# Reading an antibody interface on RecX, edit by edit

The surface this antibody covers on RecX, a regulatory protein from Shewanella, is part helix and part loop. Two stretches of the chain form it, both rich in acidic side chains and each carrying a tyrosine. The binder is an Fv, made of a VH and a VL domain. All structures and effects here are computed: a prediction, not an assay, decides each outcome.

Target: MNHALASLARRDHSRNELKLKLLAKGHNALDIERVLDECEAKGYLNDSRYGASVVRSSVLKGHGAARARQAMIAKGLDKEVIQHNLEGCEVDWYAQARAKALKKFGATKPVDAKDRAKRIRYLAGQGFSFDEIAHALDFDPYDME

Starting design: VH: QVQLQESGPGLVKPSETLSLTCTVSGFSVSKGDMHWVRQAPGKGLEWLGVIDFEGNTNYNTPFTSRLTISVDTSKNQFSLKLSSVTAADTAVYYCANSVIRALLHWGQGTLVTVSS VL: EIVLTQSPDFQSVTPKEKVTITCRASQMALTLLHWYQQKPDQSPKLLIKHATDLQSGIPSRFSGSGSGTDFTLTINSLEAEDAATYYCQQGKKHPSTFGQGTKLEIK

Here is the predicted structure of the unmutated complex.
């Protein structure tokens, strides 16, 4: 219990993240589950709250929703928590994509279709969807010319 | 140039299924988010639902049991089926595509009257 | 579901006047709020997307502002052709919803 509380006093954790930390310290697995259950019951652990902090961190890094999802997966959050956090977050991913594009490329327009494709690939690698990228680069995805 | 055009019967009997088709030109229907919106005479706009480029659908809550939106890629069309219609379903029906969930290109609209 | 309430429902206006239409969301819509113009017997036309982005071909007398829950469409110098019904629409959350509309008429 005391080591779990010390870790949580420094920052928030997912249940799985704290479990692995306590296992690495040599604690008994049955004792760990009992401590984790108590921390959840007291509100010291909350995977939904932790997922929100991971989304906030991804936003500060200038990442899109796909990268935020990957970050939550890496923290051991389950599929339902991840989906709930992405659906309920107060993040404008379209504004996020436009800000990222401005930082990387400036206010310049793509010089040709090849440059636009390069910019699309960059923003996709940052975790943005095609709809978000079309907004960020100010093109009509329905205009084939 | 992008164009959308609604087609289908203008008159449907109560309890039957309203069936409409939107014919799309200037882009592939499989690469867009495609919406249906309706407007009862003298009333405001009512969003019915969407089928996204991955084939996932979302329907407005009152319509979840009666509404089906589908795509026919070979004809570059998408369609609306609304079952068990009543006089309350009398409206002009619009198809549209979207960017940022904003409805960018609209069809001209087609009036469907539900009457005995 | 996010309910959008427009104000006013109706306004009779004189040409050259500044017109302000408001849209209030029942929940946070961020900036995913869009504005449409609909003239009699016509399809709606997108005026502004993402709260402030004026669409190509729309006169510069139209502007949008706001974020979160409170949004405004402004017509800085009304012209007779602007007599229409105006709708806001949120794209933040499914189901997407429209405001009830604001009808502008010329005095």
């Amino acid at each position: 219990m005391n080591h779990a509380l010390a870790s949580l006093a420094r920052r928030d954790h997912s249940r799985n993240e704290l479990k692995l930390k306590l296992l690495a310290k040599g604690h008994n697995a049955l004792d760990i589950e009992r401590v984790l259950d108590e921390c959840e019951a007291k509100g010291y652990l909350n995977d939904s709250r932790y997922g929100a902090s991971v989304v906030r961190s991804s936003v500060l890094k200038g990442h899109g929703a796909a990268r935020a999802r990957q970050a939550m997966i890496a923290k051991g959050l389950d599929k339902e928590v991840i989906q709930h956090n992405l659906e309920g977050c107060e993040v404008d991913w379209y504004a996020q994509a436009r800000a990222k594009a401005l930082k990387k490329f400036g206010a310049t327009k793509p010089v040709d279709a090849k440059d636009r494709a390069k910019r699309i690939r960059y923003l996709a690698g940052q975790g943005f969807s095609f709809d978000e990228i079309a907004h960020a680069l100010d093109f009509d995805p329905y205009d084939m010319e | 140039q992008v164009q959308l055009q609604e087609s289908g019967p203008g008159l449907v009997k109560p309890s039957e299924t309203l069936s409409l088709t939107c014919t799309v030109s200037g882009f592939s229907v499989s690469k867009g988010d495609m919406h249906w919106v309706r407007q009862a005479p003298g009333k405001g706009l009512e969003w019915l639902g969407v089928i996204d480029f991955e084939g996932n659908t979302n329907y407005n809550t009152p319509f979840t049991s009666r509404l089906t939106i589908s795509v026919d890629t070979s004809k570059n069309q998408f369609s609306l089926k609304l079952s068990s219609v009543t006089a309350a379903d009398t409206a002009v029906y619009y198809c549209a595509n979207s960017v940022i969930r904003a409805l960018l290109h609209w069809g001209q609209g087609t009036l469907v009257t539900v009457s005995s | 579901e996010i309910v959008l309430t427009q104000s006013p429902d109706f306004q009779s206006v004189t040409p050259k006047e500044k017109v302000t239409i408001t849209c209030r969301a029942s929940q946070m819509a961020l900036t995913l709020l869009h504005w449409y113009q609909q003239k009699p017997d016509q399809s709606p036309k997108l005026l502004i997307k993402h709260a402030t982005d004026l669409q190509s071909g729309i006169p510069s007398r139209f502007s949008g502002s706001g974020s979160g829950t409170d949004f405004t469409l402004t017509i800085n110098s009304l012209e007779a052709e602007d007599a229409a019904t105006y709708y806001c629409q949120q794209g933040k959350k499914h189901p997407s919803t429209f405001g009830q509309g604001t009808k502008l008429e010329i005095k």

Numbering runs sequentially along each chain rather than following an antibody scheme. Binder residues are marked VH or VL, and unmarked residues belong to RecX.

At the start, VL mainly covers the stretch from Glu90 to Arg98, while VH mainly covers Asp131 to Tyr142. Each design is made from, and compared with, the best one so far, called the parent.

## VL K92R

VL Lys92, in CDR-L3, lies at the fringe of the interface, just brushing Glu87 and Cys89. Replacing it with arginine is predicted to enhance affinity, and this design becomes the parent.

The arginine grazes Cys89 and Glu90. Its broad, positively charged tip may suit this acidic edge, though such light contacts do not fully explain the gain.

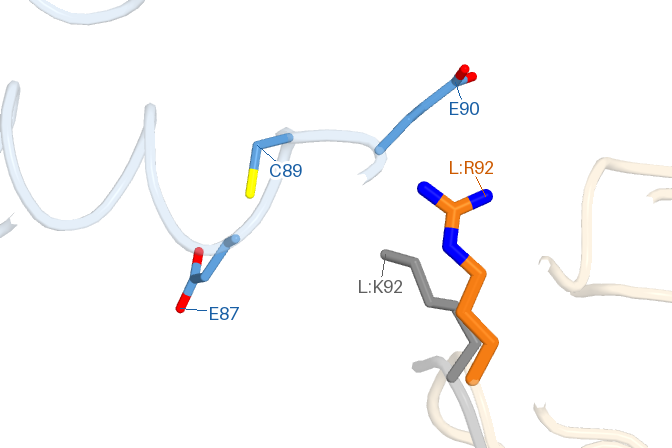
VL K92R near Glu87, Cys89 and Glu90, with the old side chain in gray, the new one in orange and RecX residues in blue. Here and below, any dashes link polar atoms that lie close in one sampled model; the description keeps to bonds found in a majority of the models.

## VH V99Y/VL L30R

VH Val99 in CDR-H3 rests against Pro141 and Tyr142, and VL Leu30 in CDR-L1 against Glu90 and Asp92. With tyrosine and arginine in their places, the predicted interaction suffers badly, and the parent stays.

No reliable binding pose emerges. Both replacements are larger and may crowd the interface, but their effects cannot be separated.

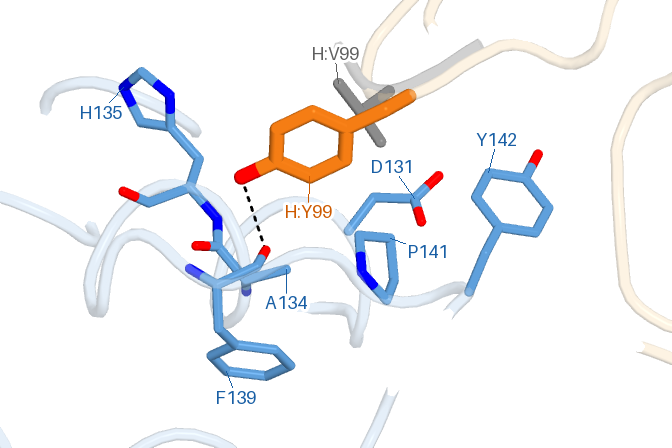
VH V99Y with RecX residues including His135, Pro141 and Tyr142.

## VL H50K

VL His50, in CDR-L2, hydrogen-bonds to Asp92 and touches Ala95 and His135. With lysine here, the binder is expected to perform like the parent, so the edit is dropped.

The lysine forms a salt bridge with Asp92 and lies against Tyr94 and His135. Meanwhile VH Val2, VH Asp33 and VH Val99 lose contacts with Tyr142, which may offset the new charge pair.

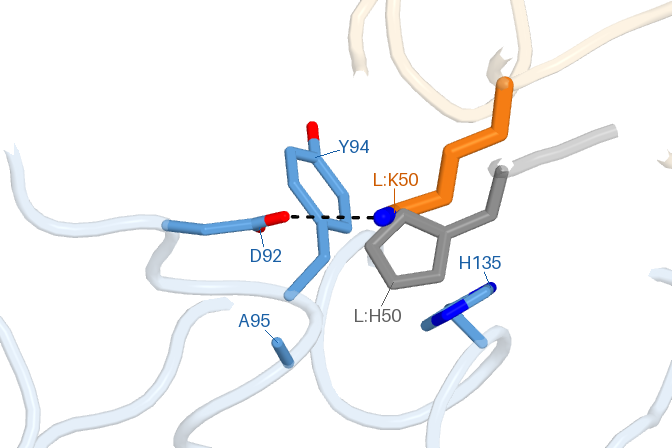
VL H50K among Asp92, Tyr94, Ala95 and His135.

## VH N97R/I100H

Both edits fall in CDR-H3. VH Asn97 touches Tyr142, while VH Ile100 sits against Tyr94 and His135 and bonds to Asp131 through its backbone. The pair is classed as neutral for predicted affinity and is not kept.

VH Arg97 makes a salt bridge with Asp140. VH His100 retains the Asp131 bond and adds hydrogen bonds to the backbone of His135 and Phe139. Several VH contacts with Tyr142 disappear, so gains and losses may again cancel.

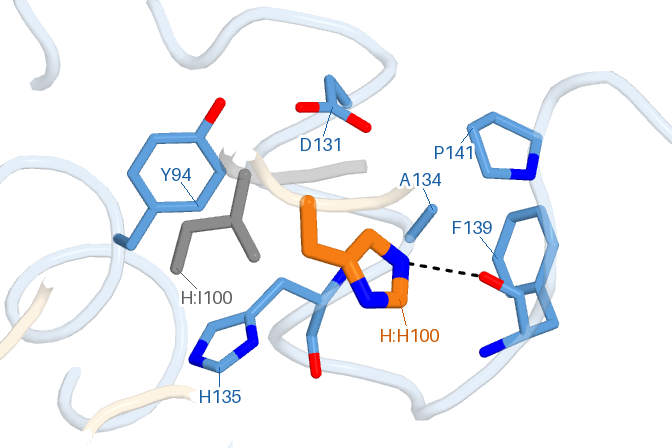
VH I100H with Tyr94, Asp131, His135 and Phe139.

## VH L104N/VL L30N

Two leucines become asparagine: VH Leu104 in CDR-H3, which skims Asp140 and Tyr142, and VL Leu30, which leans on Glu90 and Asp92. The modelled interaction suffers greatly, and the parent stands.

The binder cannot be placed with confidence. Losing nonpolar surface is a plausible cause, at either site or both.

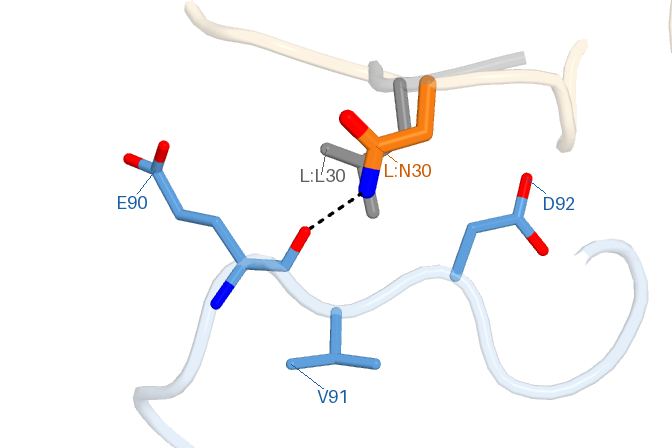
VL L30N beside Glu90, Val91 and Asp92.

## VH S98M/VL L32V

VH Ser98 in CDR-H3 bonds to Tyr142 through its backbone, and VL Leu32 in CDR-L1 presses on Tyr94. With methionine and valine respectively, the binder is predicted to fall far short of the parent, and both edits are discarded.

There is no trustworthy pose to inspect. Methionine may need more room than the loop allows, or the shorter valine may fail to reach Tyr94.

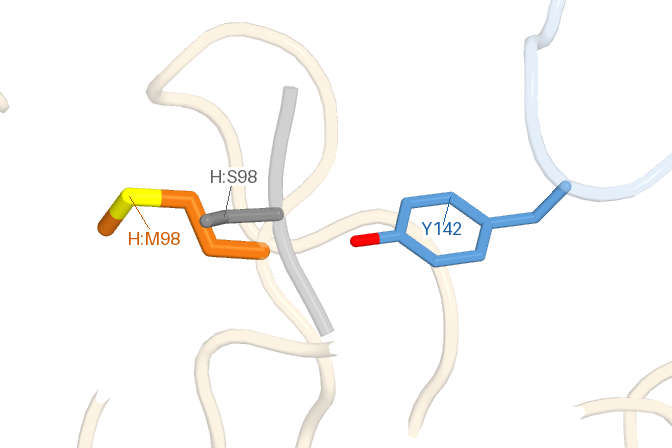
VH S98M next to Tyr142.

## VH M34W/VL M28S

VH Met34 in CDR-H1 has no consistent contact with RecX, and VL Met28 in CDR-L1 only grazes Glu90. Changing them to tryptophan and serine enhances predicted affinity, making this the new parent.

VH Trp34 reaches Tyr142, while VH His105 loses its contact with that ring. VL Arg92 now forms a salt bridge with Glu90. The aromatic packing may help, and the small serine may leave room for the bridge, but neither edit can be credited alone.

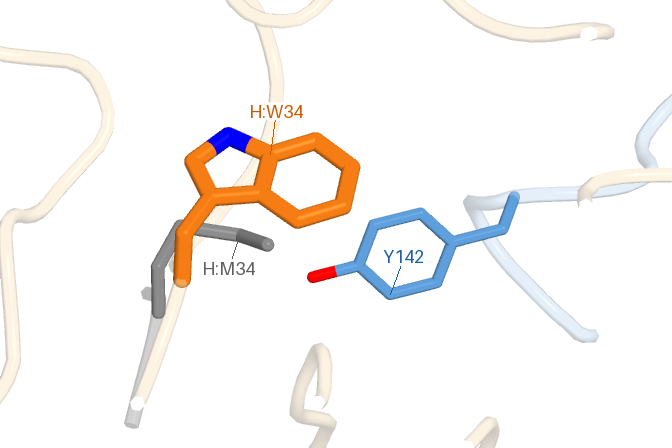
VH M34W next to Tyr142.

## VH I100W

VH Ile100, which contacts Tyr94, His135 and Asp131, becomes tryptophan. The computed interaction benefits, and the edit is carried forward.

The backbone bond to Asp131 remains. The large indole spreads across Ala134, His135, Phe139 and Asp140 and hydrogen-bonds to the Phe139 backbone, a combination that probably drives the gain. Nearby, VH Arg101 settles on Tyr94, and VL Lys49 trades a position near the like-charged Arg98 for a salt bridge with Asp138, although VL His50 loses its bond to Asp92.

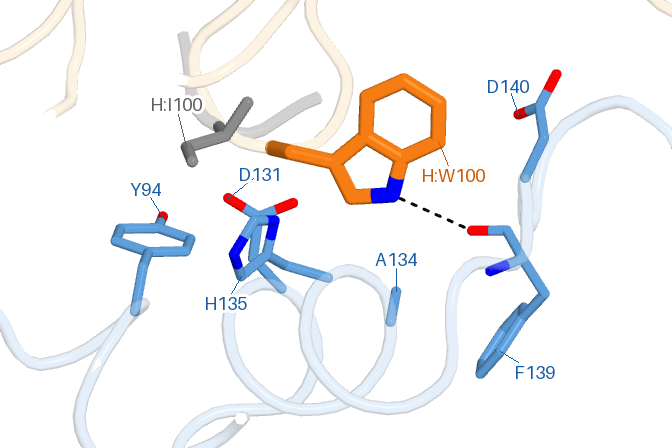
VH I100W with Asp131, Ala134, His135, Phe139 and Asp140.

## VH W100H

Histidine now replaces VH Trp100, whose rings lie across the surface from Ala134 to Asp140. This binder is predicted to underperform the parent, so tryptophan stays.

Histidine keeps Asp131, Ala134 and His135 and touches Tyr94, but gives up Phe139 and Asp140. VL Lys49 is again close to Arg98. The smaller ring seems unable to cover the same surface.

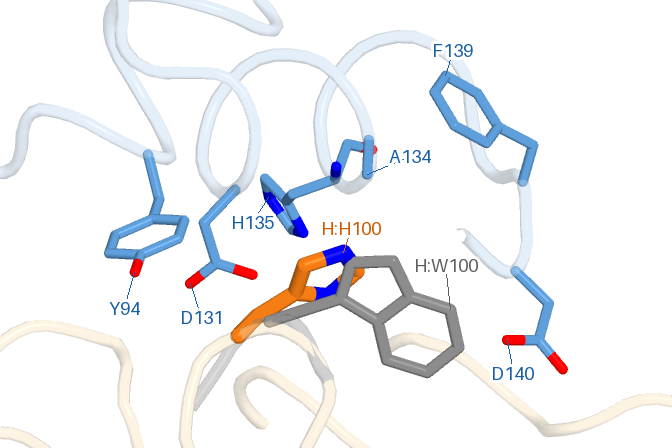
VH W100H with Tyr94, Ala134, His135, Phe139 and Asp140.

## VH V99F/R101M

In CDR-H3, VH Val99 sits against Pro141 and Tyr142, and VH Arg101 against Tyr94. Substituting phenylalanine and methionine sharply reduces predicted affinity, and the parent is retained.

The pose is too uncertain to read. This is the second pair to fare poorly with an aromatic at VH position 99, which hints at limited space, but losing the arginine could matter as much.

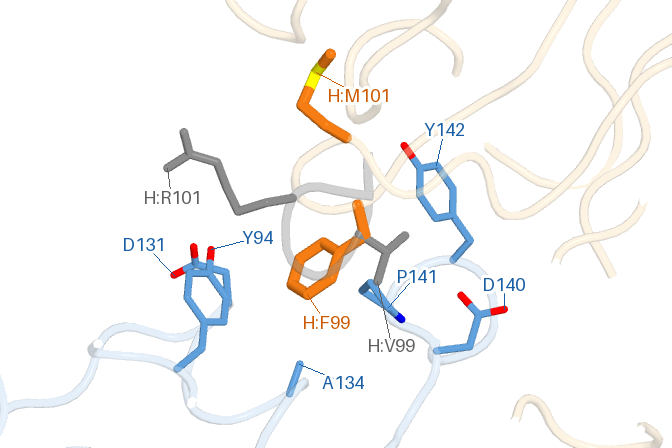
VH V99F/R101M with Tyr94, Asp131, Pro141 and Tyr142.

## VH R101Y

Here VH Arg101, the neighbor of Tyr94, changes on its own to tyrosine. The predicted interaction suffers heavily, and the edit is rejected.

The tyrosine finds no stable contact. VH Trp100 shifts toward Tyr94 and loses Phe139 and Asp140, while VH Asp33 ends up near the similarly negative Asp131. The arginine probably helps position the loop, and its charge may suit the acidic surroundings.

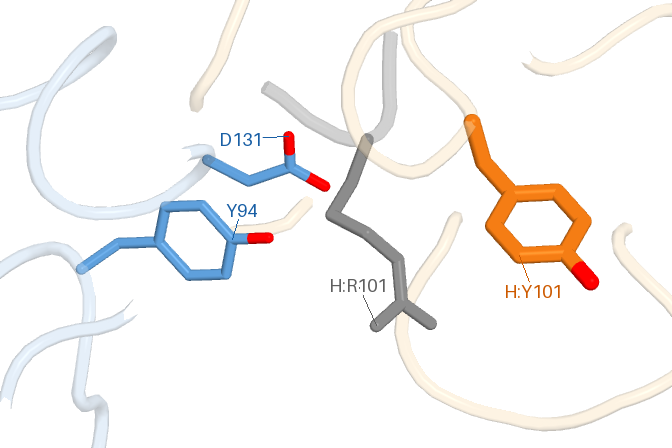
VH R101Y near Tyr94 and Asp131.

## VH F27Y/H105Y

VH Phe27 in CDR-H1 lies against Tyr142, and VH His105 in CDR-H3 hydrogen-bonds to Asp140. With tyrosine at both, the binder is expected to match the parent, which remains in place.

Both tyrosines preserve those contacts, and VH Tyr105 also rests on Asp140 and Tyr142. However, VH Trp34 loses Tyr142 and the bridge from VL Lys49 to Asp138 breaks, perhaps balancing the added packing.

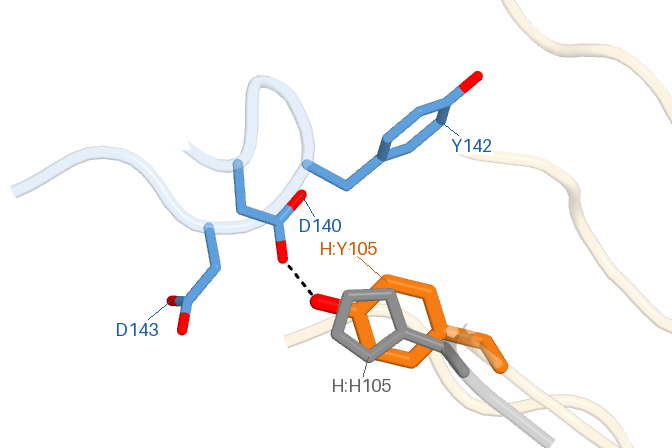
VH H105Y beside Asp140, Tyr142 and Asp143.

## VH H105V

VH His105, the hydrogen-bond partner of Asp140, becomes valine. The edit is predicted to be affinity-neutral and is not adopted.

Valine makes no lasting contact with RecX. The lost bond therefore appears to contribute little, perhaps because water can satisfy the aspartate about as well.

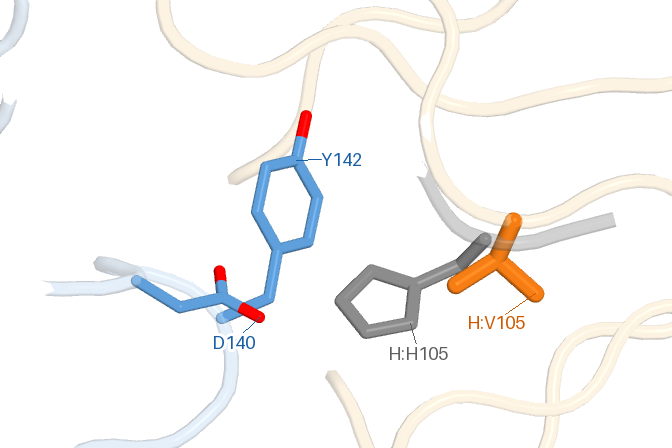
VH H105V near Asp140 and Tyr142.

## VH W100H/L104E

VH Trp100 covers Ala134, His135, Phe139 and Asp140, and VH Leu104 also leans on Asp140. With histidine and glutamate in their places, the modelled interaction suffers severely, and the parent holds.

Histidine again misses Phe139 and Asp140, and VH Glu104 puts a negative charge beside Asp140. The bonds from VH His105 to Asp140 and from VL Lys49 to Asp138 are lost. Because VH W100H alone costs less, the glutamate likely adds a penalty through repulsion.

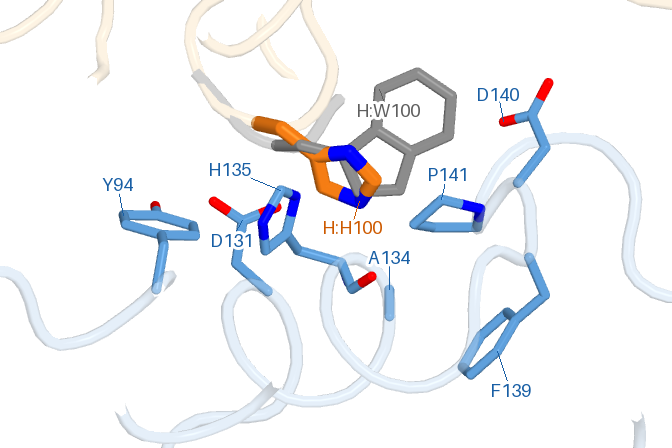
VH W100H with Asp131, Ala134, His135, Phe139 and Asp140.

## VL L30T

VL Leu30, resting on Glu90 and Asp92, becomes threonine. The binder is predicted to do worse than the parent, so leucine stays.

Threonine touches Asp92 but no longer reaches Glu90. Leucine's size and nonpolar character seem to fit here, consistent with the paired designs that put arginine or asparagine at this site.

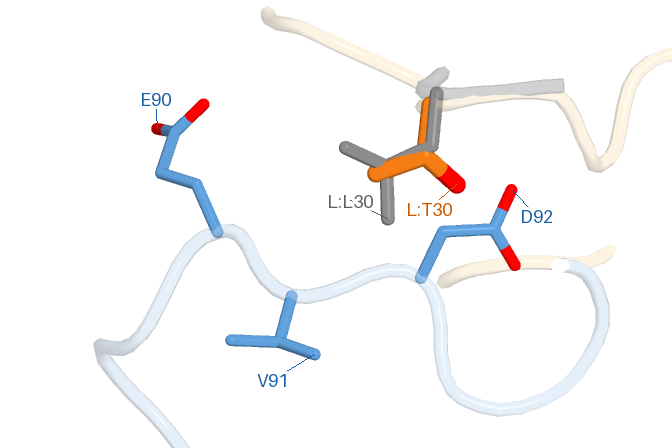
VL L30T beside Glu90, Val91 and Asp92.

## The best design: VH M34W/I100W with VL M28S/K92R

With these four edits, the binder ranks far above the starting design in the predictions, and its interface is modelled with moderate confidence.

Final design: VH: QVQLQESGPGLVKPSETLSLTCTVSGFSVSKGDWHWVRQAPGKGLEWLGVIDFEGNTNYNTPFTSRLTISVDTSKNQFSLKLSSVTAADTAVYYCANSVWRALLHWGQGTLVTVSS VL: EIVLTQSPDFQSVTPKEKVTITCRASQSALTLLHWYQQKPDQSPKLLIKHATDLQSGIPSRFSGSGSGTDFTLTINSLEAEDAATYYCQQGRKHPSTFGQGTKLEIK

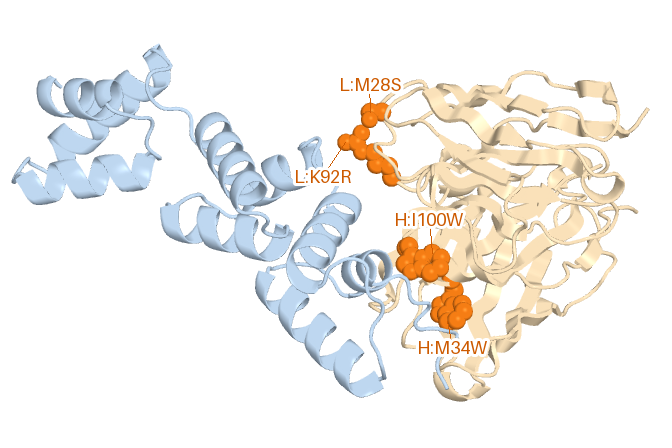
The whole final complex, with RecX in pale blue, the binder in pale orange and side chains that differ from the start as orange spheres.

## What RecX wants from a binder

The predictions favor an interface built around CDR-H3. Tryptophan is the best residue tried at VH position 100, where it covers the patch from Ala134 to Asp140 and bonds to the target's backbone. Next door, VH Arg101 rests on Tyr94 and is strongly preferred to tyrosine. Tyr142 is surrounded by mostly nonpolar side chains, including VH Phe27, VH Trp34 and the compact VH Val99.

On VL, the predictions favor leucine at position 30 and arginine at position 92, both facing Glu90. The best model also keeps VL Leu32 on Tyr94 and pairs VL Thr31 with Asp92, VL Lys49 with Asp138 and VL Asp53 with Arg98. VH position 105 looks tolerant, and VL position 50 accepts lysine.

The models argue against a negative charge beside Asp140, a smaller residue at VH position 100 and a short polar one at VL position 30. Extra bulk at VH positions 98 and 99 also looks risky, though that evidence comes only from paired edits. New salt bridges bring no predicted gain in the designs that also loosen several contacts around Tyr142, so charge pairs are best added with that packing preserved.